The target is a bacterial protein containing an AMP-binding enzyme C-terminal domain. The site spans helices, strands and loops, with hydrophobic side chains scattered among charged ones, and the binder is a nanobody that meets it mainly through CDR2 and CDR3.

Target sequence: MITGRNKDIIIRGGENISAKEVEELIGSHPKVDQVAVVGMPDPILGERVCAFLKPRGNETITFEEIISFLKEKKTSVLYLPERIEIIDEIPLTNVGKVDKKRLKQWIAEKLIQEGKMKTDG

Starting nanobody: QVQLVESGGGLVQAGGSLRLSCAASGATSGISGYTWFRQAPGKEREFVAAVMVLIGTTTYLPSVKGRFTISRDNAKNTVYLQMSSLKPEDTAVYYCGGILGYWGYRESDVLYWGQGTQVTVSS

Predicted complex (target, then binder):
């Protein structure tokens, strides 16, 4: 039995989106050093696509810039991130993999702080 | 500074269709999405549909998904709500709204409101 790679699927309104495929697309942008894509919680869709970006050097990256880049590549609308977060360093697990659980928790908490999600109800 | 004007409401028989329009004018460059909400008598406004300007994605209230379609004409800066298979429970005043962000499901997320257009669905 071959141990496989992590399958990283975001389910947005019943549609399966490969986080790895979105990462490969965004990561090809010349200003992007590292990218990690996770599903952020949504009270109607279940999840929406959120991209965490570490810029190369001192580059400045905007959401509009990433969307324009992806549209030039004729990317499916489903694969466009609905939010980006610029971060200094993408967190890693003890084995050196991107710590997506920590990123998911961070965005979920931020959405609660912004009033976009509630935990009680 | 942003003006939203709805039109297209009216009286329609159950099973019928209507198309609502929302013309946006003024300083619209700050709006990240447009939404439709509705309010039945004695109830709070409830989210119906949203479309995001830059990415073009749409979101629908589950009870209207498959029956309603939100769309936007970029050139005319006009948002539409095509309503099909209408039911008496769809009777409400429908409001167009301008929003920031991707979570336009709450009334408090709406920055600008139109005056509303009445939709009445008779059985």
């Amino acid at each position: 039995m071959i141990t496989g790679r992590n399958k990283d699927i975001i389910i947005r309104g019943g549609e399966n989106i490969s986080a790895k495929e979105v990462e490969e697309l965004i990561g090809s942008h010349p200003k992007v050093d590292q990218v990690a894509v996770v599903g952020m919680p949504d009270p109607i869709l279940g999840e929406r696509v959120c991209a965490f970006l570490k810029p190369r050097g001192n580059e400045t990256i905007t959401f509009e810039e990433i969307i324009s880049f992806l549209k030039e590549k004729k990317t499916s609308v489903l694969y466009l991130p609905e939010r980006i977060e610029i971060i200094d360093e993408i967190p890693l697990t003890n084995v050196g993999k991107v710590d997506k659980k920590r990123l998911k928790q961070w965005i979920a908490e931020k959405l609660i702080q912004e009033g976009k999600m509630k935990t009680d109800g | 500074q942003v003006q939203l004007v709805e039109s297209g409401g009216g009286l329609v028989q159950a099973g019928g269709s209507l198309r609502l329009s929302c013309a946006a004018s003024g300083a619209t460059s700050g709006i990240s999405g447009y939404t439709w909400f509705r309010q039945a008598p004695g109830k709070e406004r409830e989210f119906v549909a949203a479309v995001m300007v830059l990415i073009g994605t749409t979101t629908y209230l589950p009870s209207v998904k498959g029956r309603f379609t939100i769309s936007r004409d970029n050139a005319k800066n006009t948002v539409y709500l095509q309503m099909s298979s209408l039911k008496p429970e769809d009777t409400a005043v429908y409001y167009c709204g301008g929003i920031l962000g991707y979570w336009g499901y709450r009334e408090s997320d709406v920055l600008y409101w139109g005056q509303g257009t009445q939709v009445t669905v008779s059985s």

All structures and effects here come from a prediction model, so real binding may differ. Each mutant is made from, and compared with, the best design so far, called the reference.

## Mutant 1: Tyr102→Lys

Tyr102→Lys, in CDR3, is expected to hurt. The tyrosine lies against the target's Arg48, Phe63 and Arg83, whereas the mutant cannot be placed on the target reliably. An aromatic ring can pack against both phenylalanine and the flat end of arginine. Lysine probably loses that fit while bringing a positive charge near two others.

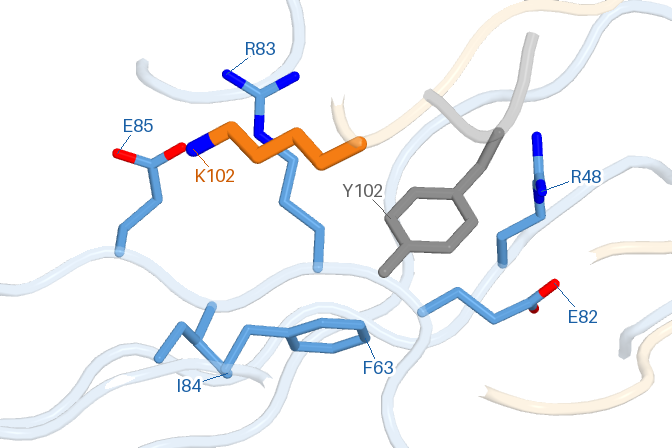
Tyr102→Lys overlaid on the reference pose, with the old side chain gray, the new one orange and target residues, including Arg48, Phe63 and Arg83, blue. Here and below, any dashes link polar atoms that lie close in one sampled model; the discussion ignores those that don't recur across predictions.

## Mutant 2: Thr59→Asn

In CDR2, Thr59→Asn is expected to hurt binding. Threonine touches Ile44 and Leu45 on a target loop, and with asparagine no dependable pose emerges. The two are similar in size, but asparagine lacks the methyl group that likely suits these hydrophobic neighbours.

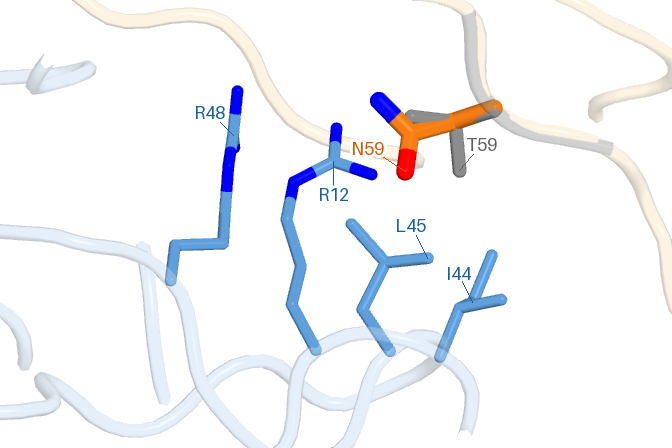
Thr59→Asn overlaid on the reference pose, near target Ile44, Leu45 and Arg48.

## Mutant 3: Tyr105→Lys

The CDR3 mutation Tyr105→Lys is also expected to hurt. Tyrosine hydrogen-bonds to target Asp42 and rests along Asp42, Pro43 and Ile44. Lysine could in principle pair with the aspartate, yet the mutant's placement is uncertain, suggesting that a charge cannot replace what the ring and hydroxyl provide.

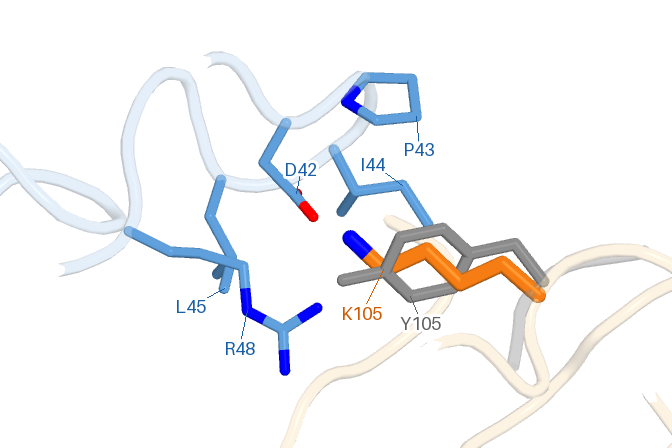
Tyr105→Lys superimposed on the reference pose, beside target Asp42, Pro43 and Ile44.

## Mutant 4: Ile55→Lys

Expect Ile55→Lys, in CDR2, to hurt. Isoleucine sits against the target's Phe63, Ile67 and Glu82, and the lysine version finds no convincing pose. Putting a charge against the two hydrophobic helix residues plausibly costs more than the nearby glutamate can repay.

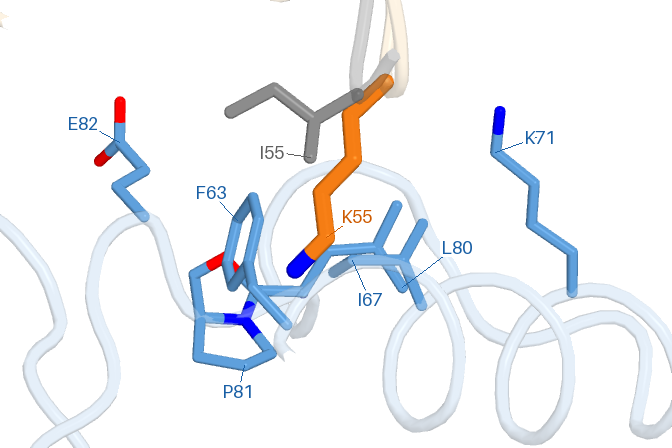
Ile55→Lys overlaid on the reference pose, among target Phe63, Ile67 and Glu82.

## Mutant 5: Val53→Ile

Val53→Ile is expected to help a great deal, and this mutant becomes the reference. Neither side chain at this CDR2 position makes a consistent contact with the target. Nearby, binder Ile55 loses contact with target Phe63, and binder Thr57 loses its hydrogen bond to target Glu82. The contacts therefore do not explain the gain, though the extra carbon might help support the loop from within.

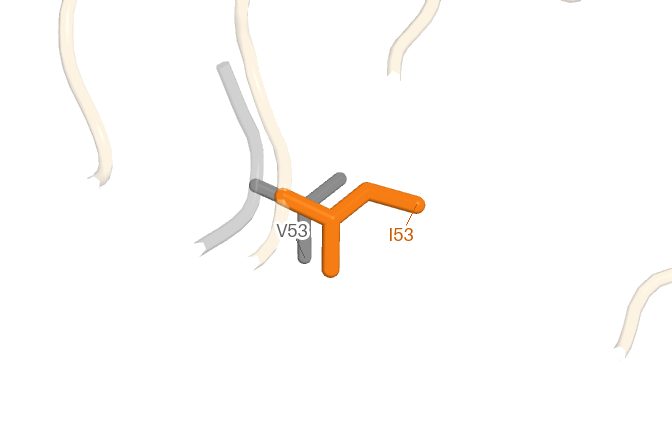
Val53→Ile, with no target residue close enough to be drawn.

## Mutant 6: Arg106→Ser

With Ile53 carried forward, Arg106→Ser is expected to hurt badly. This CDR3 arginine touches target Gly115 and hydrogen-bonds to its backbone, while the mutant has no well-defined pose. Serine is probably too short to reach that backbone.

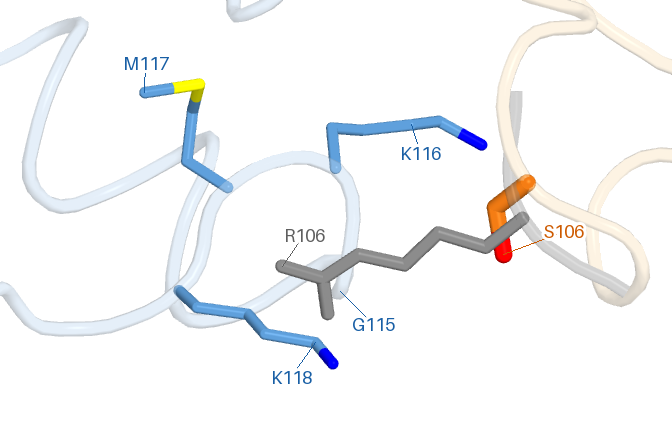
Arg106→Ser near target Gly115, Lys116 and Lys118.

## Mutant 7: Thr57→Ser

Thr57→Ser, in CDR2, is expected to help, and it joins Ile53 in the reference. Both threonine and serine only graze the target's Arg12, Val77 and Glu82. The differences appear next door: binder Ile55 regains target Phe63, and the backbone of binder Thr58 gains a hydrogen bond to target Arg12. Removing a methyl group may let the loop settle more comfortably.

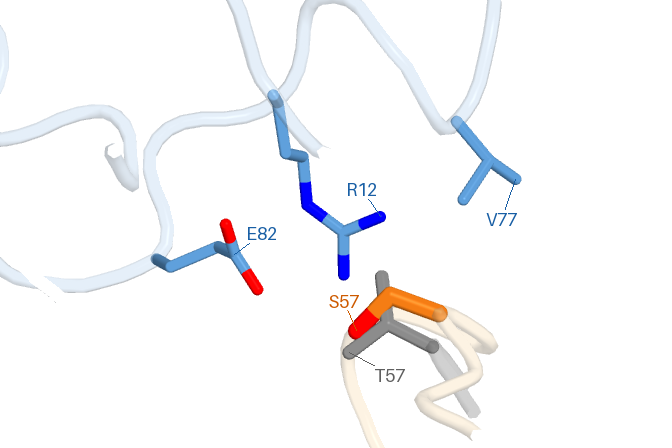
Thr57→Ser with target Arg12, Val77 and Glu82.

## Mutant 8: Tyr102→Arg

Tyr102→Arg is expected to hurt severely. In the current reference, the tyrosine contacts target Phe63, Glu82 and Arg83; with arginine, the complex is no longer predicted with confidence. Both positive replacements have now fared poorly, which could reflect loss of the ring, repulsion from target Arg83, or both.

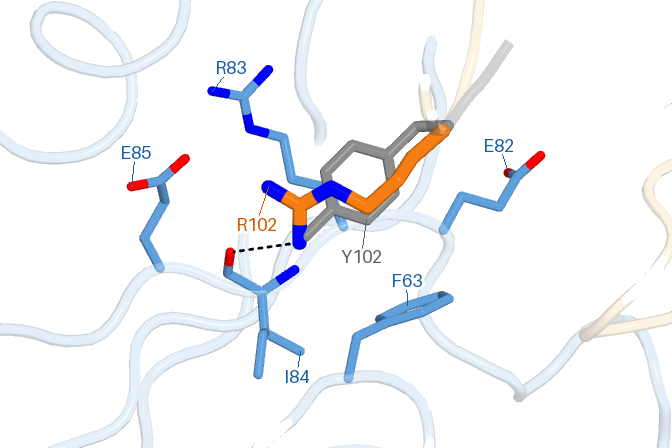
Tyr102→Arg beside target Phe63, Glu82 and Arg83.

## Mutant 9: Ile55→Leu

Ile55→Leu is expected to hurt a lot. Leucine keeps the contacts with target Phe63, Leu80 and Glu82, and even adds Ile67. The losses are elsewhere: binder Pro62 leaves target Ile44, and binder Tyr102 leaves target Glu82 and Arg83. Moving the side chain's branch point may shift how the whole nanobody sits, so hydrophobicity alone seems insufficient here.

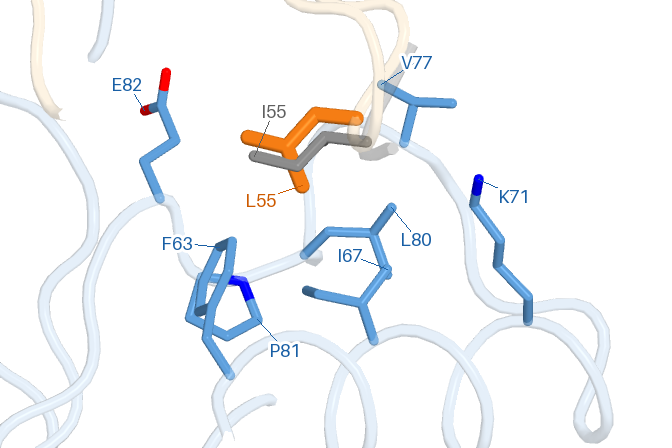
Ile55→Leu among target Phe63, Ile67, Leu80 and Glu82.

## Mutant 10: Ser57→Lys

The expectation for Ser57→Lys is that it hurts. Where serine hardly reaches the target, lysine lies against Arg12, Val77, Leu78, Leu80 and Glu82, hydrogen-bonds to the backbones of both leucines and forms a salt bridge with Glu82.

However, its charge ends up close to target Arg12. Although binder Ile55 picks up target Ile67, binder Pro62, Tyr102 and Trp103 lose target Ile44, Glu82 and Met40, respectively. Repulsion and disturbed packing apparently outweigh the local gains.

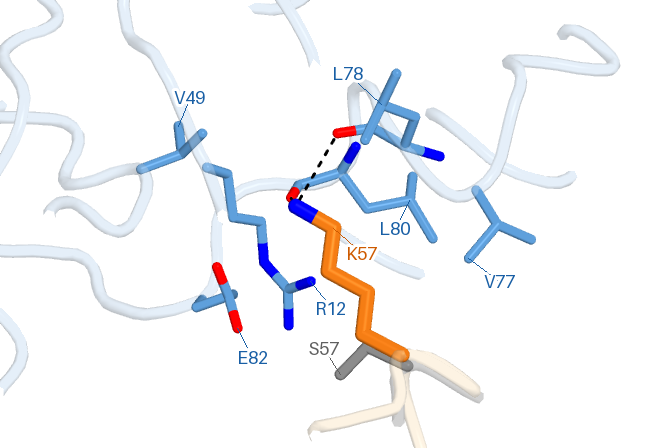
Ser57→Lys with target Arg12, Val77, Leu78, Leu80 and Glu82.

## Mutant 11: Ser57→Arg

Ser57→Arg is expected to hurt greatly. Serine's light touch on target Arg12, Val77 and Glu82 gives way to a complex with no reliable arrangement. Serine has now outperformed threonine, lysine and arginine, which suggests a preference for small size, with target Arg12 an added obstacle for positive side chains.

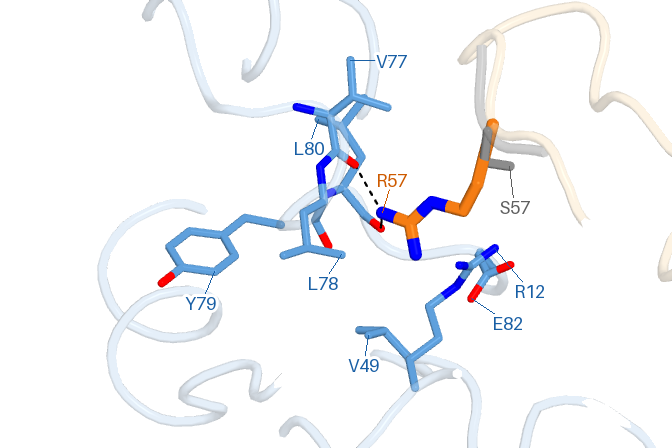
Ser57→Arg near target Arg12, Val77, Leu80 and Glu82.

## Mutant 12: Tyr105→Asn

Back in CDR3, Tyr105→Asn is expected to hurt. The reference tyrosine hydrogen-bonds to target Asp42 and Arg48 and covers Asp42, Pro43 and Ile44. Asparagine retains only the bond to Asp42 and the contact with Ile44.

Binder Thr58 also loses its backbone bond to target Arg12, and binder Trp103 loses both its contact with target Glu82 and its backbone bond to target Lys116. A small polar residue seems to do only part of tyrosine's job.

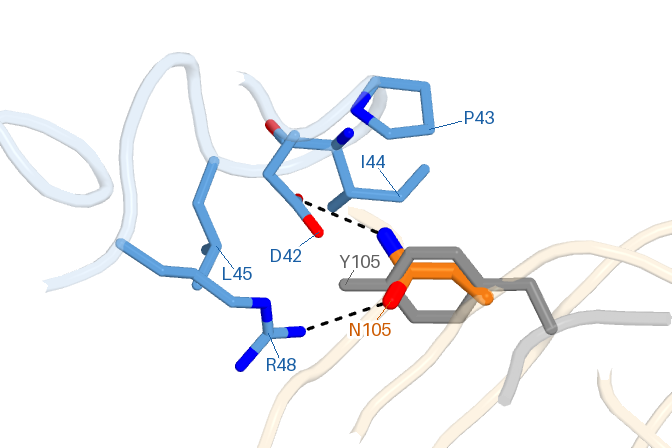
Tyr105→Asn beside target Asp42, Pro43, Ile44 and Arg48.

## Mutant 13: Tyr105→Lys on the current reference

Repeated with Ile53 and Ser57 present, Tyr105→Lys is expected to hurt severely. Once again there is no trustworthy pose to compare with tyrosine's bonds to target Asp42 and Arg48 and its packing along the loop. Like asparagine, lysine lacks the ring, and it may also be repelled by Arg48.

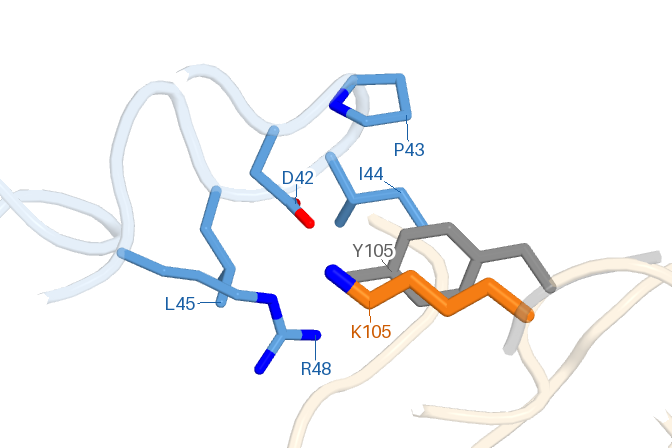
Tyr105→Lys overlaid on the reference pose, with target Asp42, Pro43, Ile44 and Arg48.

## Mutant 14: Leu54→Val

Expect the CDR2 mutation Leu54→Val to hurt. Valine touches the same target residues as leucine, Phe63, Glu64 and Ile67, and keeps the backbone hydrogen bond to target Lys71. Its binder neighbour Ile55, however, loses Phe63. A shorter side chain that branches closer to the backbone may alter how the pair meets the helix.

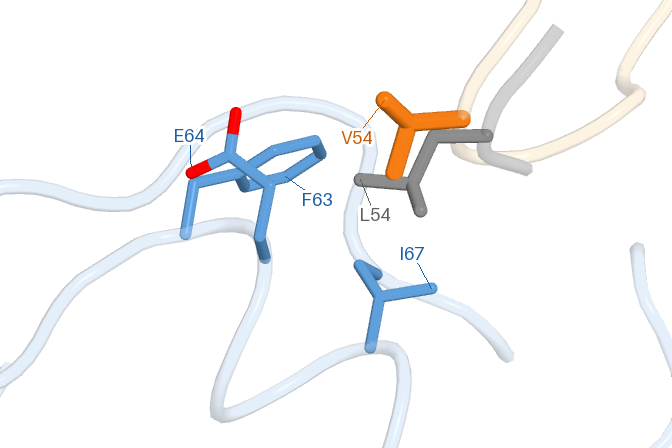
Leu54→Val against target Phe63, Glu64 and Ile67.

## Mutant 15: Arg106→Ser on the current reference

With Ser57 present, Arg106→Ser is still expected to hurt, though less sharply than before. Serine makes no lasting target contact, so the bond to the Gly115 backbone is gone. Binder Ile55 gains target Ile67, but binder Tyr102 and Trp103 both lose target Glu82, and Trp103 loses its backbone bond to target Lys116. The arginine may help hold the rest of CDR3 in place.

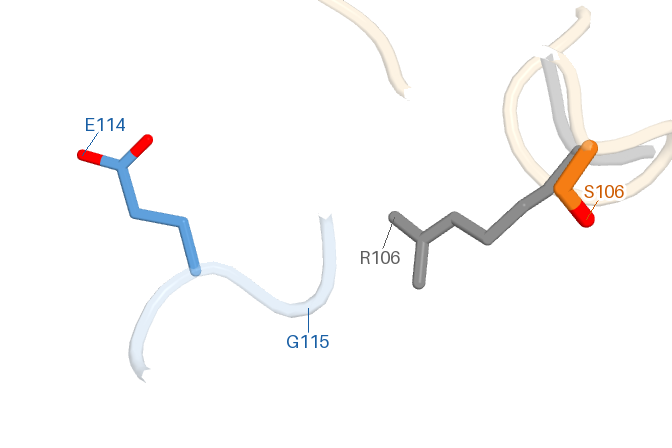
Arg106→Ser near target Glu114 and Gly115.

## What the predictions favor

The best design is Val53→Ile/Thr57→Ser. It is predicted to bind far better than the starting nanobody, with moderate confidence in the modelled interface.

Final sequence: QVQLVESGGGLVQAGGSLRLSCAASGATSGISGYTWFRQAPGKEREFVAAVMILIGSTTYLPSVKGRFTISRDNAKNTVYLQMSSLKPEDTAVYYCGGILGYWGYRESDVLYWGQGTQVTVSS

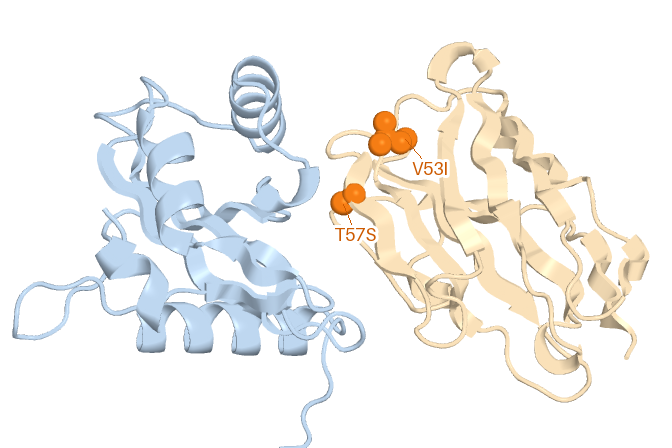
The whole final complex, with the target pale blue, the binder pale orange and the side chains of Val53→Ile/Thr57→Ser as orange spheres.

In CDR2, the predictions favor hydrophobic side chains of particular shapes: Leu54 against target Phe63 and Ile67, Ile55 against target Phe63 and Leu80, and Ile53 without steady target contact. Position 57 does best with a small serine. Threonine suits position 59, where it touches target Ile44 and Leu45 and hydrogen-bonds to Arg48.

In CDR3, they favor the aromatic Tyr102 against target Phe63 and Arg83, Tyr105 with its ring and hydroxyl along the target's Asp42 loop, and the long Arg106 reaching the backbone of target Gly115. Binder Trp103 also packs broadly, including on target Met40 and Leu111, while Asp109 pairs with target Lys116, and framework Phe47 and Pro62 touch target Ile44. These four binder positions were never mutated, so their preferences are untested.

The predictions disfavor lysine at binder positions 55, 57, 102 and 105, and arginine at 57 and 102, even though an acidic target residue is near each. They also disfavor shortening Leu54, Tyr105 or Arg106, changing the branching of Ile55, or putting asparagine at 59. Overall, they favor keeping the packing of both loops intact over adding contacts at a single position.